# A nanobody interface on an FCP1 homology domain

A phenylalanine projects from a loop of the target, an FCP1 homology domain-containing protein from Neisseriaceae, into a cradle formed largely by the framework of a designed nanobody. The nanobody's binding loops, CDR1 to CDR3, cover the adjoining surface. All structures and binding effects described here are computed predictions, and none has been measured.

Target sequence: MLLFLDFDGVLHSAYAFRQEQMFSQVPLFERFFRQPENARIQFVISSTWRHGRDLAALRRPFSPDIAQRIIGKTPEHVATSPIAPREQEILCYLADNLIPNEPWLALDDARSYFHHHSQRVHFCAADTGLTERDLPALAQLIARIRSHDSAA

Starting nanobody sequence: QVQLVETGGGLVQPGGSLRLSCTASGYTSIDITSNWVRQAPGKGLEWLSGIDYDGNEKYYVDSVKGRFTISRDNAKNTLYLQMNSLQPDDTAVYFCARRFFDESSGEFYFYWGQGTQVTVSS

This is the structural model for those sequences.
């Protein structure tokens, strides 16, 4: 199972403008994904932070055990329409890696990047990023995708 | 070193418009997220607006929604703020705060311009 990970509005507030505000929610993210039921989930960076940067740069905010689970980034400049541009990039990643049926979800704050009927995205509040209040819904989404996609 | 230069400030009457620009130079990587921040006389910093690298996600503080528009031109390394319907309480020094990857340290830093004065007065 792959999680497509945004940075702004997830790992910190999208309104962060000071150095000390950056990555404030990384400890919560890491705690959740260290749980045994989530430990097999791998990460792919879907954030605009990936432009012109390698994985080593994108891994730096994370502890080593989580950083090694960041296995890639979505391709740039692949959207052929303005509709759901980040979802198009995600699907292109899966196709390019020959895993079109890999179970996946996204963790993002930007609804405009996804099809409005998508059932594969958890949306954080942009002004906080990921908080404790998101975790029950995120756990339910992971469980639903794991059960549904294995049946398909 | 990254250098940011804000331009486009000045004196305007209430209801007027200004367009601020922030041009980046002297850097080795593309900036990521970019922000406009202001400081009114005797007050702290107030975040106004942010934009992602692609220009697809734009964020505003409630007090400027519908009046201010953030945009960017990556080919010119320039961040913009279009300010309409300006009021006296918009009087402040306006800064761009842009985030770059510093390859020598391997860290992401916020860089700031010197600011541009906006004065709204009859």
């Amino acid at each position: 199972m792959l999680l497509f990970l945004d940075f702004d509005g997830v790992l910190h507030s999208a309104y962060a403008f000071r150095q000390e505000q950056m990555f404030s929610q990384v400890p919560l993210f890491e705690r959740f994904f260290r749980q045994p039921e989530n430990a097999r989930i791998q990460f792919v960076i879907s954030s605009t932070w990936r432009h012109g940067r390698d994985l080593a740069a994108l891994r730096r905010p994370f502890s080593p055990d989580i950083a090694q689970r960041i296995i890639g980034k979505t391709p740039e400049h692949v959207a052929t329409s303005p509709i759901a541009p980040r979802e198009q990039e995600i699907l292109c990643y899966l196709a390019d890696n020959l895993i079109p049926n890999e179970p996946w979800l996204a963790l993002d704050d930007a609804r405009s990047y996804f099809h409005h009927h998508s059932q594969r995205v958890h949306f954080c509040a942009a002004d906080t990023g990921l908080t404790e209040r998101d975790l029950p819904a995120l756990a339910q989404l992971i469980a639903r995708i794991r059960s549904h996609d294995s049946a398909a | 070193q990254v250098q940011l230069v804000e331009t486009g400030g000045g004196l305007v009457q209430p209801g007027g418009s200004l367009r601020l620009s922030c041009t980046a130079s002297g850097y080795t990587s593309i900036d990521i997220t970019s922000n406009w921040v202001r400081q009114a006389p005797g007050k702290g910093l107030e975040w106004l607006s942010g934009i992602d690298y692609d220009g697809n996600e734009k964020y505003y503080v409630d007090s400027v929604k519908g009046r201010f528009t953030i945009s960017r031109d990556n080919a010119k390394n320039t961040l913009y703020l279009q300010m309409n319907s300006l009021q006296p309480d918009d009087t402040a020094v306006y800064f761009c705060a842009r985030r770059f990857f510093d390859e020598s340290s391997g860290e992401f830093y916020f860089y700031w311009g010197q600011g541009t004065q906006v004065t709204v007065s009859s």

Numbering is sequential along each chain and follows no antibody scheme. The projecting residue is target Phe17, held by binder Asn35, Val37, Leu45, Trp47, Phe110 and Trp112. Nearby, the target presents hydrophobic Met22 and Trp49, acidic Asp8 and Asp109, and basic Arg53 and Arg60. Each trial makes one or more replacements in the binder and is compared with the reference, the best design up to that point.

## CDR3 and the surface around target Trp49

Trial 1 combines Phe108Met and Phe110Ile in CDR3. Phe108 lies against target Trp49 and Arg53, while Phe110 covers target Phe17, Arg18, Gln19 and Met22. The pair is predicted to destabilize the complex. Both new residues keep their backbone hydrogen bonds to target Gln19 and most of their neighbours, although Ile110 no longer packs against Gln19. Flat rings may fill this surface better at one or both positions, but the two effects cannot be separated.

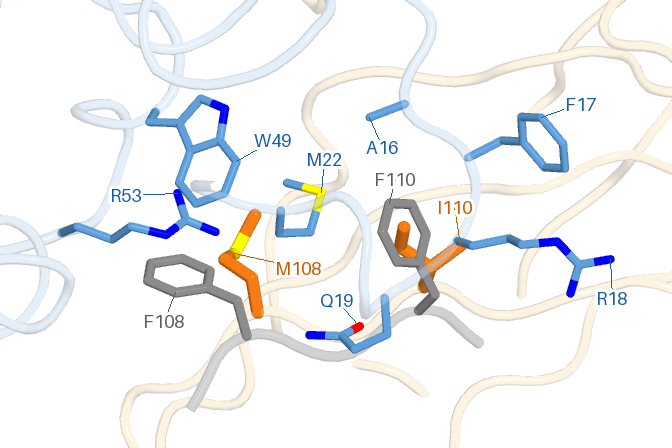
Phe110Ile and Phe108Met near target Phe17, Gln19, Met22 and Trp49, with old side chains in gray, new ones in orange and target residues in blue. These views use one predicted model apiece and draw its polar contacts as dashes; the description keeps to bonds found in a majority of the models.

Trial 2 enlarges the same rings through Phe108Trp and Phe110Trp, and adds Ile30Leu in CDR1 and Glu57Gly in CDR2. The backbone of Ile30 hydrogen-bonds to target Arg53, and Glu57 touches target Ala110 and Tyr113 while bonding to Ser112. The variant ranks far lower, and its position on the target cannot be modelled reliably. Crowding by the indole rings or the loss of the side chain at position 57 could contribute, though there are no dependable contacts to confirm either.

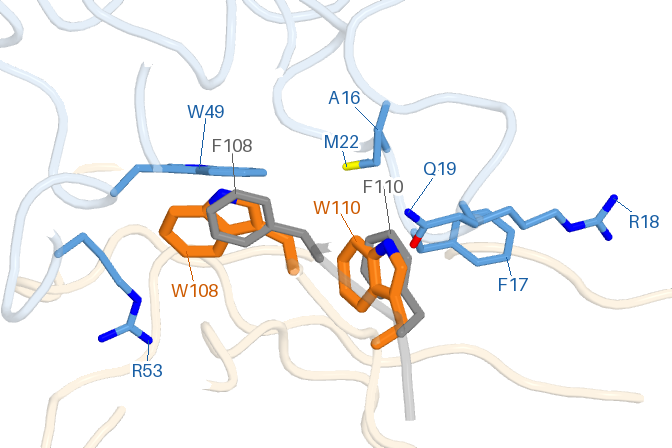
Phe110Trp and Phe108Trp, with target Phe17, Arg18, Met22, Trp49 and Arg53.

In trial 3, Thr33Asn alters a CDR1 residue that only grazes target Asp8 and Trp49. Predicted affinity is essentially unchanged, and the starting design remains the reference. Asn33 meets Asp8 and hydrogen-bonds to it, but the bond may merely repay the cost of stripping water from the polar groups.

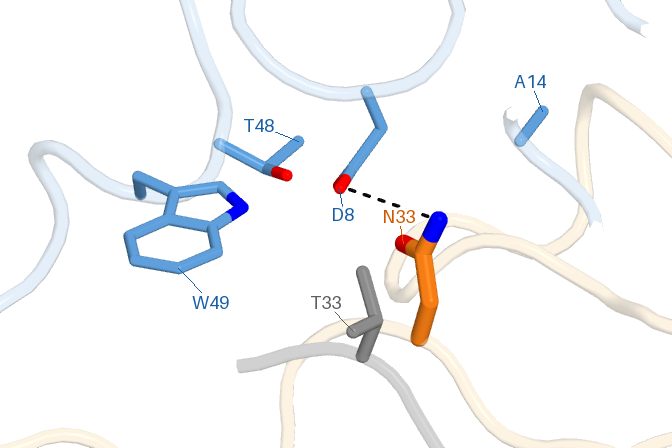
Thr33Asn beside target Asp8, Ala14, Thr48 and Trp49.

Trial 4 pairs Ile30Gln with Arg99Asn. Ile30 engages target Arg53 through its backbone, whereas Arg99, in CDR3, forms a salt bridge with target Asp8 and rests on Met22 and Trp49. The combination is predicted to stabilize the complex and becomes the reference. Gln30 preserves the backbone bond, while Asn99 gives up the salt bridge and scarcely reaches Met22 and Trp49. These contacts do not explain the gain. A long, charged side chain may be costly to bury between hydrophobic residues, but neither replacement is tested alone.

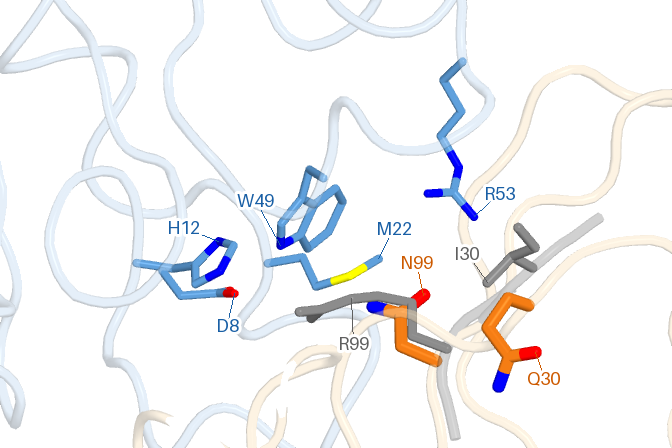
Arg99Asn and Ile30Gln, with target Asp8, Met22, Trp49 and Arg53.

## The target's Phe17 loop and charged margins

Trial 5 adds a hydroxyl group through Phe110Tyr. In the reference, Phe110 sits among target Ala16, Phe17, Arg18 and Met22, its backbone bonded to Gln19. Predicted affinity falls sharply, and no trustworthy binding arrangement emerges. With the surrounding binder residues as they stand, the hydroxyl probably lacks either room or a suitable hydrogen-bonding partner.

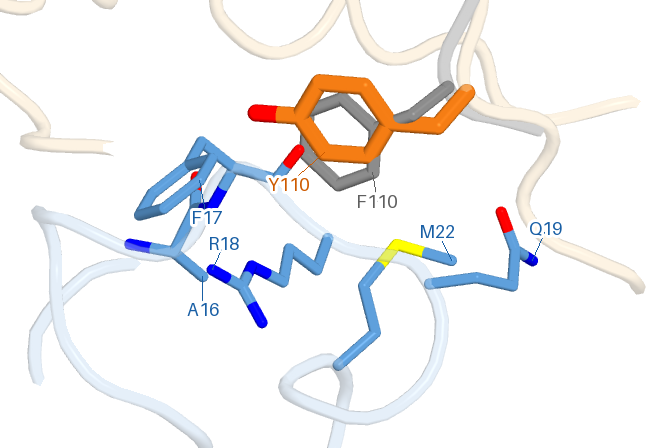
Phe110Tyr, laid onto the earlier design's pose, with target Ala16, Phe17, Arg18, Gln19 and Met22.

Asn35Thr, in trial 6, changes a CDR1 residue that lines the cradle for target Phe17. The variant ranks level with the reference and is not retained. Thr35 still touches the ring, suggesting that another small polar residue serves equally well. Elsewhere in this model, binder Glu57 lies close to the like charge of target Asp109.

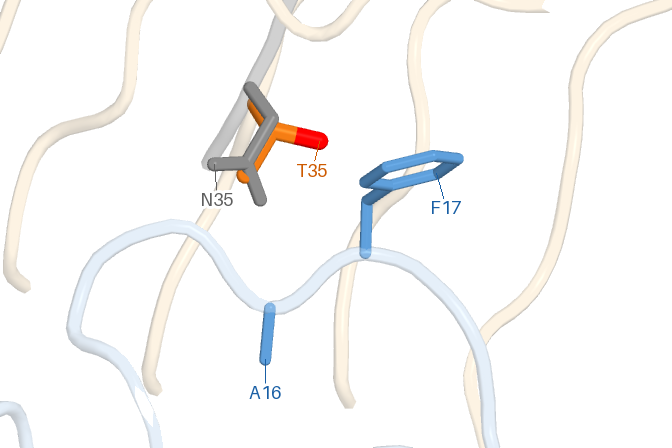
Asn35Thr next to target Ala16 and Phe17.

Trial 7 reverses a charge with Glu57Arg, where the glutamate contacts target Ala110 and Tyr113 and hydrogen-bonds to Ser112. Predicted affinity rises, and Arg57 is carried forward. The arginine keeps the packing and exchanges the Ser112 bond for a salt bridge with target Asp109, while binder Phe101 loses contact with target Arg53. The likely benefit is electrostatic, since a positive group now faces an acidic part of the target.

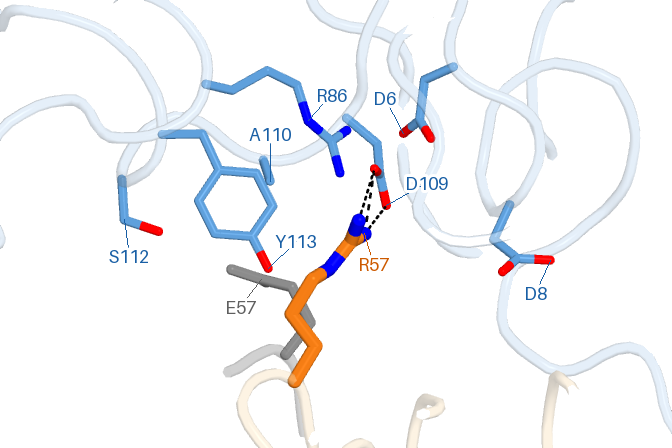
Glu57Arg among target Asp109, Ala110, Ser112 and Tyr113.

Trial 8 makes Ser105Thr at a CDR3 position in marginal contact with target Arg60. The ranking hardly moves, so serine stays. Thr105 finds no lasting partner on the target, and its added methyl group presumably faces solvent.

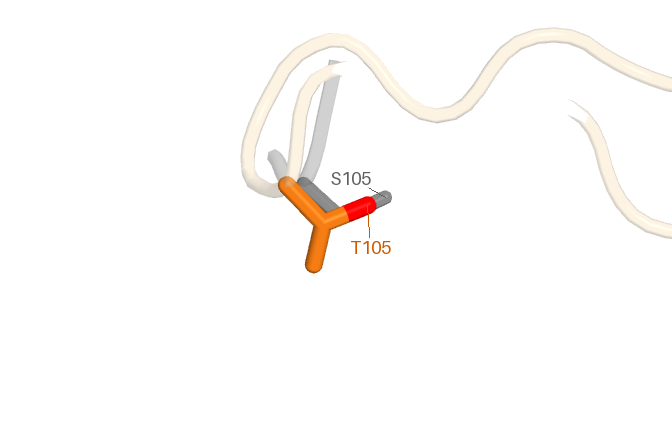
Ser105Thr, with no target residue near enough to be drawn.

Trial 9 introduces Asn35Leu, where the asparagine borders target Phe17. This replacement is predicted to destabilize the complex and is dropped. Leu35 also contacts Phe17, and binder Thr33 gains a hydrogen bond to target Asp8, so the contacts reveal no obvious loss. Since threonine is tolerated, leucine may simply be too bulky for this wall of the cradle.

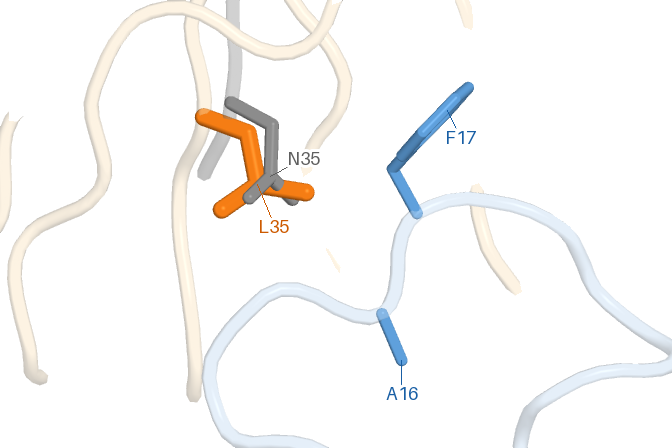
Asn35Leu next to target Ala16 and Phe17.

## The target's Asp8, Trp49 and their flanks

In trial 10, Asn99Leu replaces a side chain that only brushes target Met22 and Trp49. The variant ranks higher and becomes the reference. Leu99 packs against Trp49, and binder Tyr53 gains a hydrogen bond to target His51, although binder Asp52 now sits near the like charge of target Asp8. A nonpolar side chain probably suits the indole surface better than an amide or the original arginine does.

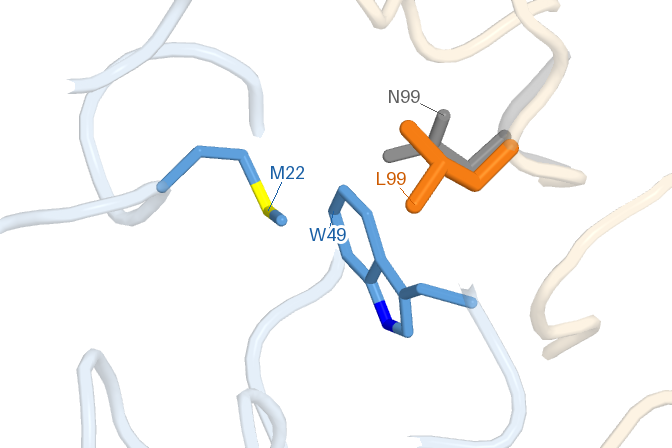
Asn99Leu with target Met22 and Trp49.

Trial 11 brings together Thr33His, Tyr53His, Asn56Met and Ser105Glu. Tyr53, in CDR2, lies against target Thr48 and His51 and hydrogen-bonds to His51 and Glu76. The others touch the target only lightly: Thr33 at Asp8 and Trp49, Asn56 at Tyr113, and Ser105 at Arg60. Predicted affinity falls, and the reference stands. His33 bonds to the backbone of target Ala14, and Met56 and Glu105 remain peripheral. His53 keeps the packing but loses the tyrosine's hydrogen bonds, a plausible cause that the combined trial cannot isolate.

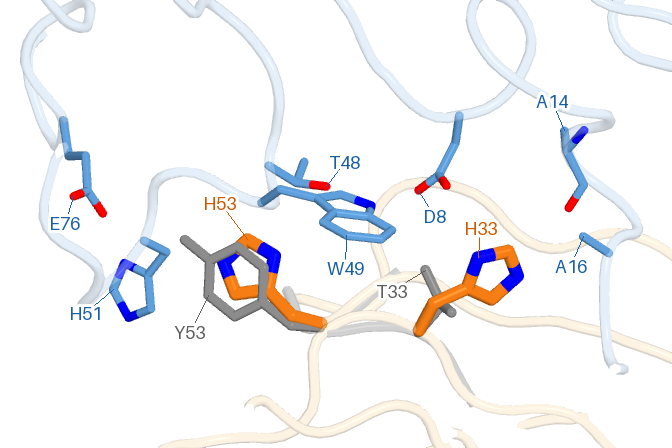
Tyr53His and Thr33His, with target Asp8, Ala14, Thr48, His51 and Glu76.

Trial 12 comprises Asp52Arg, Arg57Glu, Phe108Tyr and Phe110Tyr. In CDR2, Asp52 is near target Asp8 and Arg57 pairs with target Asp109. Phe108 contacts target Phe23, Trp49, Arg53 and Ala57, and Phe110 contacts target Phe17, Arg18 and Met22. The set leaves predicted stability about where it was and is not adopted.

Arg52 forms a salt bridge with target Asp8, whereas Glu57 faces the like charge of target Asp109. Tyr108 and Tyr110 hydrogen-bond to the backbones of target Ala57 and Ala16, respectively. Gains and losses may therefore cancel. Tyr110 is accommodated here despite its result in trial 5, which suggests that its effect depends on the rest of the binder.

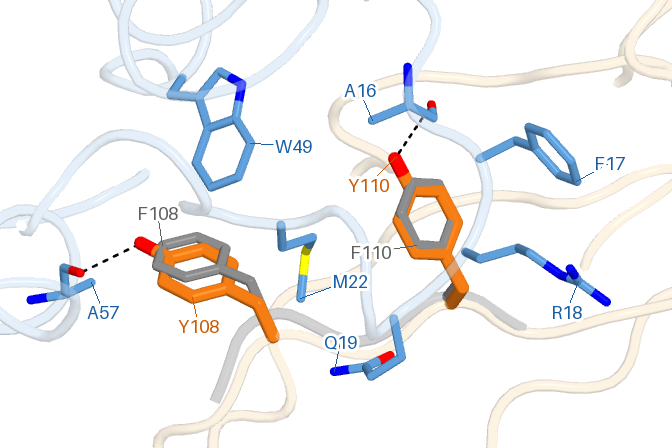
Phe108Tyr and Phe110Tyr, with target Ala16, Phe17, Met22, Trp49 and Ala57.

Trial 13 tests Thr33Arg, lengthening a side chain that hardly reaches target Asp8 and Trp49. It ranks about the same, and the reference keeps threonine. Arg33 forms a salt bridge with Asp8 and hydrogen-bonds to the backbone of target Ala14. As with asparagine here, the cost of shedding water may offset the new bonds, as may that of immobilizing a flexible chain.

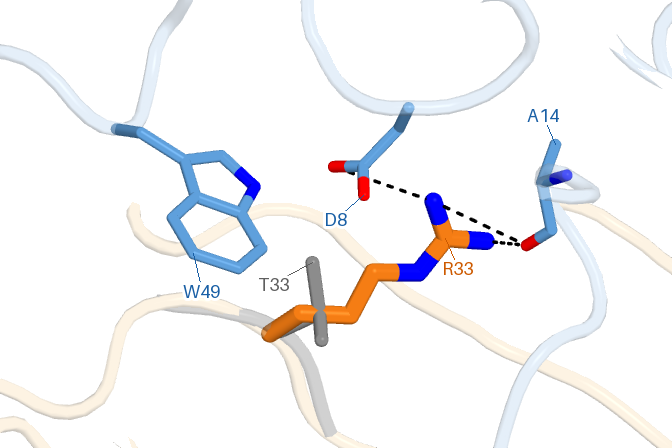
Thr33Arg beside target Asp8, Ala14 and Trp49.

Leu99Ile, in trial 14, moves the branch point of the side chain resting on target Trp49. Predicted affinity holds steady, and leucine is kept. Ile99 reaches both target Met22 and Trp49, and binder Thr33 gains hydrogen bonds to target Asp8 and Trp49. In exchange, binder Asn35 leaves target Phe17 and binder Tyr53 loses its bond to target His51. Either aliphatic isomer appears adequate.

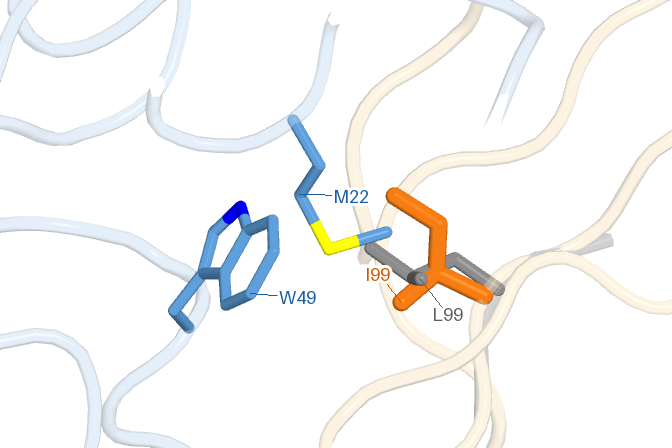
Leu99Ile with target Met22 and Trp49.

Trial 15 combines Ser29Ala, Tyr53Leu, Tyr59Lys and Leu99Pro. Ser29 in CDR1 skims target Arg53, Tyr53 bonds to target His51 and Glu76, Tyr59 in CDR2 covers target Ala14 and Tyr15, and Leu99 meets target Trp49. Together they are predicted to destabilize the complex greatly. Ala29 and Pro99 make no persistent contact, Leu53 retains only packing with His51, and Lys59 retains only Tyr15. The loss probably reflects thinner packing and missing hydrogen bonds across several sites, and proline may also distort CDR3.

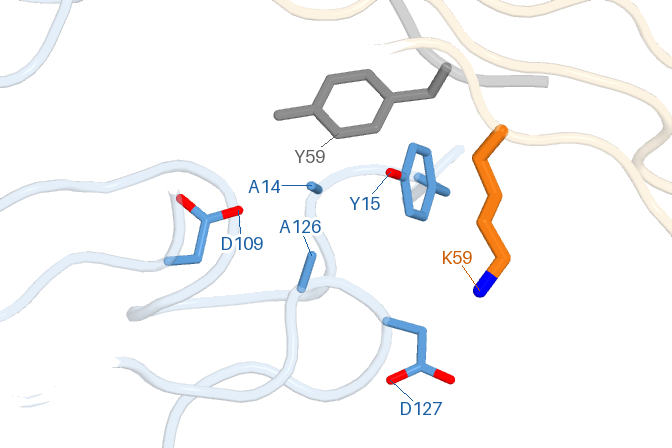
Tyr59Lys among target Ala14, Tyr15, Asp109, Ala126 and Asp127.

Trial 16 makes Gln30Ile, Thr33Arg, Phe101Gly and Phe108Ile. Gln30 bonds through its backbone to target Arg53, and Thr33 lightly touches target Asp8 and Trp49. In CDR3, Phe101 rests on target Ala57, while Phe108 spans target Phe23, Trp49, Arg53 and Ala57 and makes a backbone bond to Gln19. The variant ranks higher, and all four replacements are kept.

Ile30 now packs against target His51 and Gly52, and Arg33 again engages target Asp8 and Ala14. Ile108 settles on target Met22 and Trp49, while Gly101 just reaches target Arg53. The CDR3 backbone loses its bonds to target Gln19 and the one from Gly106 to target Arg60, but gains bonds from Asp102 to target Arg53 and from Glu103 to target Asp54. Removing the bulky rings may let the loop seat itself differently. No single replacement can be credited, and Thr33Arg alone was neutral.

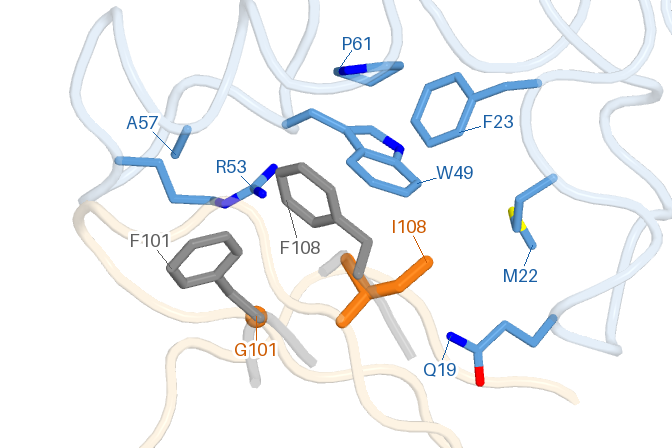
Phe108Ile and Phe101Gly, with target Gln19, Met22, Phe23, Trp49, Arg53 and Ala57.

## The interface as a whole

The design from trial 16 is the best overall and ranks far higher than the start. It carries Thr33Arg, Glu57Arg, Arg99Leu, Phe101Gly and Phe108Ile, with position 30 back at isoleucine, and its interface is modelled with confidence.

Final nanobody sequence: QVQLVETGGGLVQPGGSLRLSCTASGYTSIDIRSNWVRQAPGKGLEWLSGIDYDGNRKYYVDSVKGRFTISRDNAKNTLYLQMNSLQPDDTAVYFCARLFGDESSGEIYFYWGQGTQVTVSS

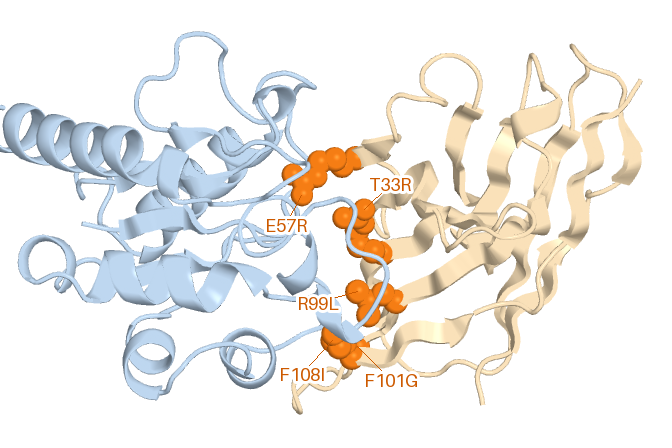
The whole final complex, with the target in pale blue, the binder in pale orange and side chains that differ from the start as orange spheres.

The predictions favor a binder that encloses target Phe17 with Phe110, a small residue at position 35 and the hydrophobic framework residues Val37, Leu45, Trp47 and Trp112, although those framework positions are never varied. The clearest single gains come from arginine at position 57, opposite target Asp109, and leucine at position 99, against target Trp49, where isoleucine does about as well. Binder Tyr53 and Tyr59 appear worth keeping, on the evidence of combined replacements only. Gly101 and Ile108 are favored as part of a set with Ile30 and Arg33.

The predictions disfavor leucine at position 35, an uncompensated negative charge at position 57 and, less certainly, polar side chains or proline at position 99. Enlarging Phe110 is risky and is tolerated only in one combination. An added hydrogen bond or salt bridge from position 33 to target Asp8 does not by itself raise predicted affinity.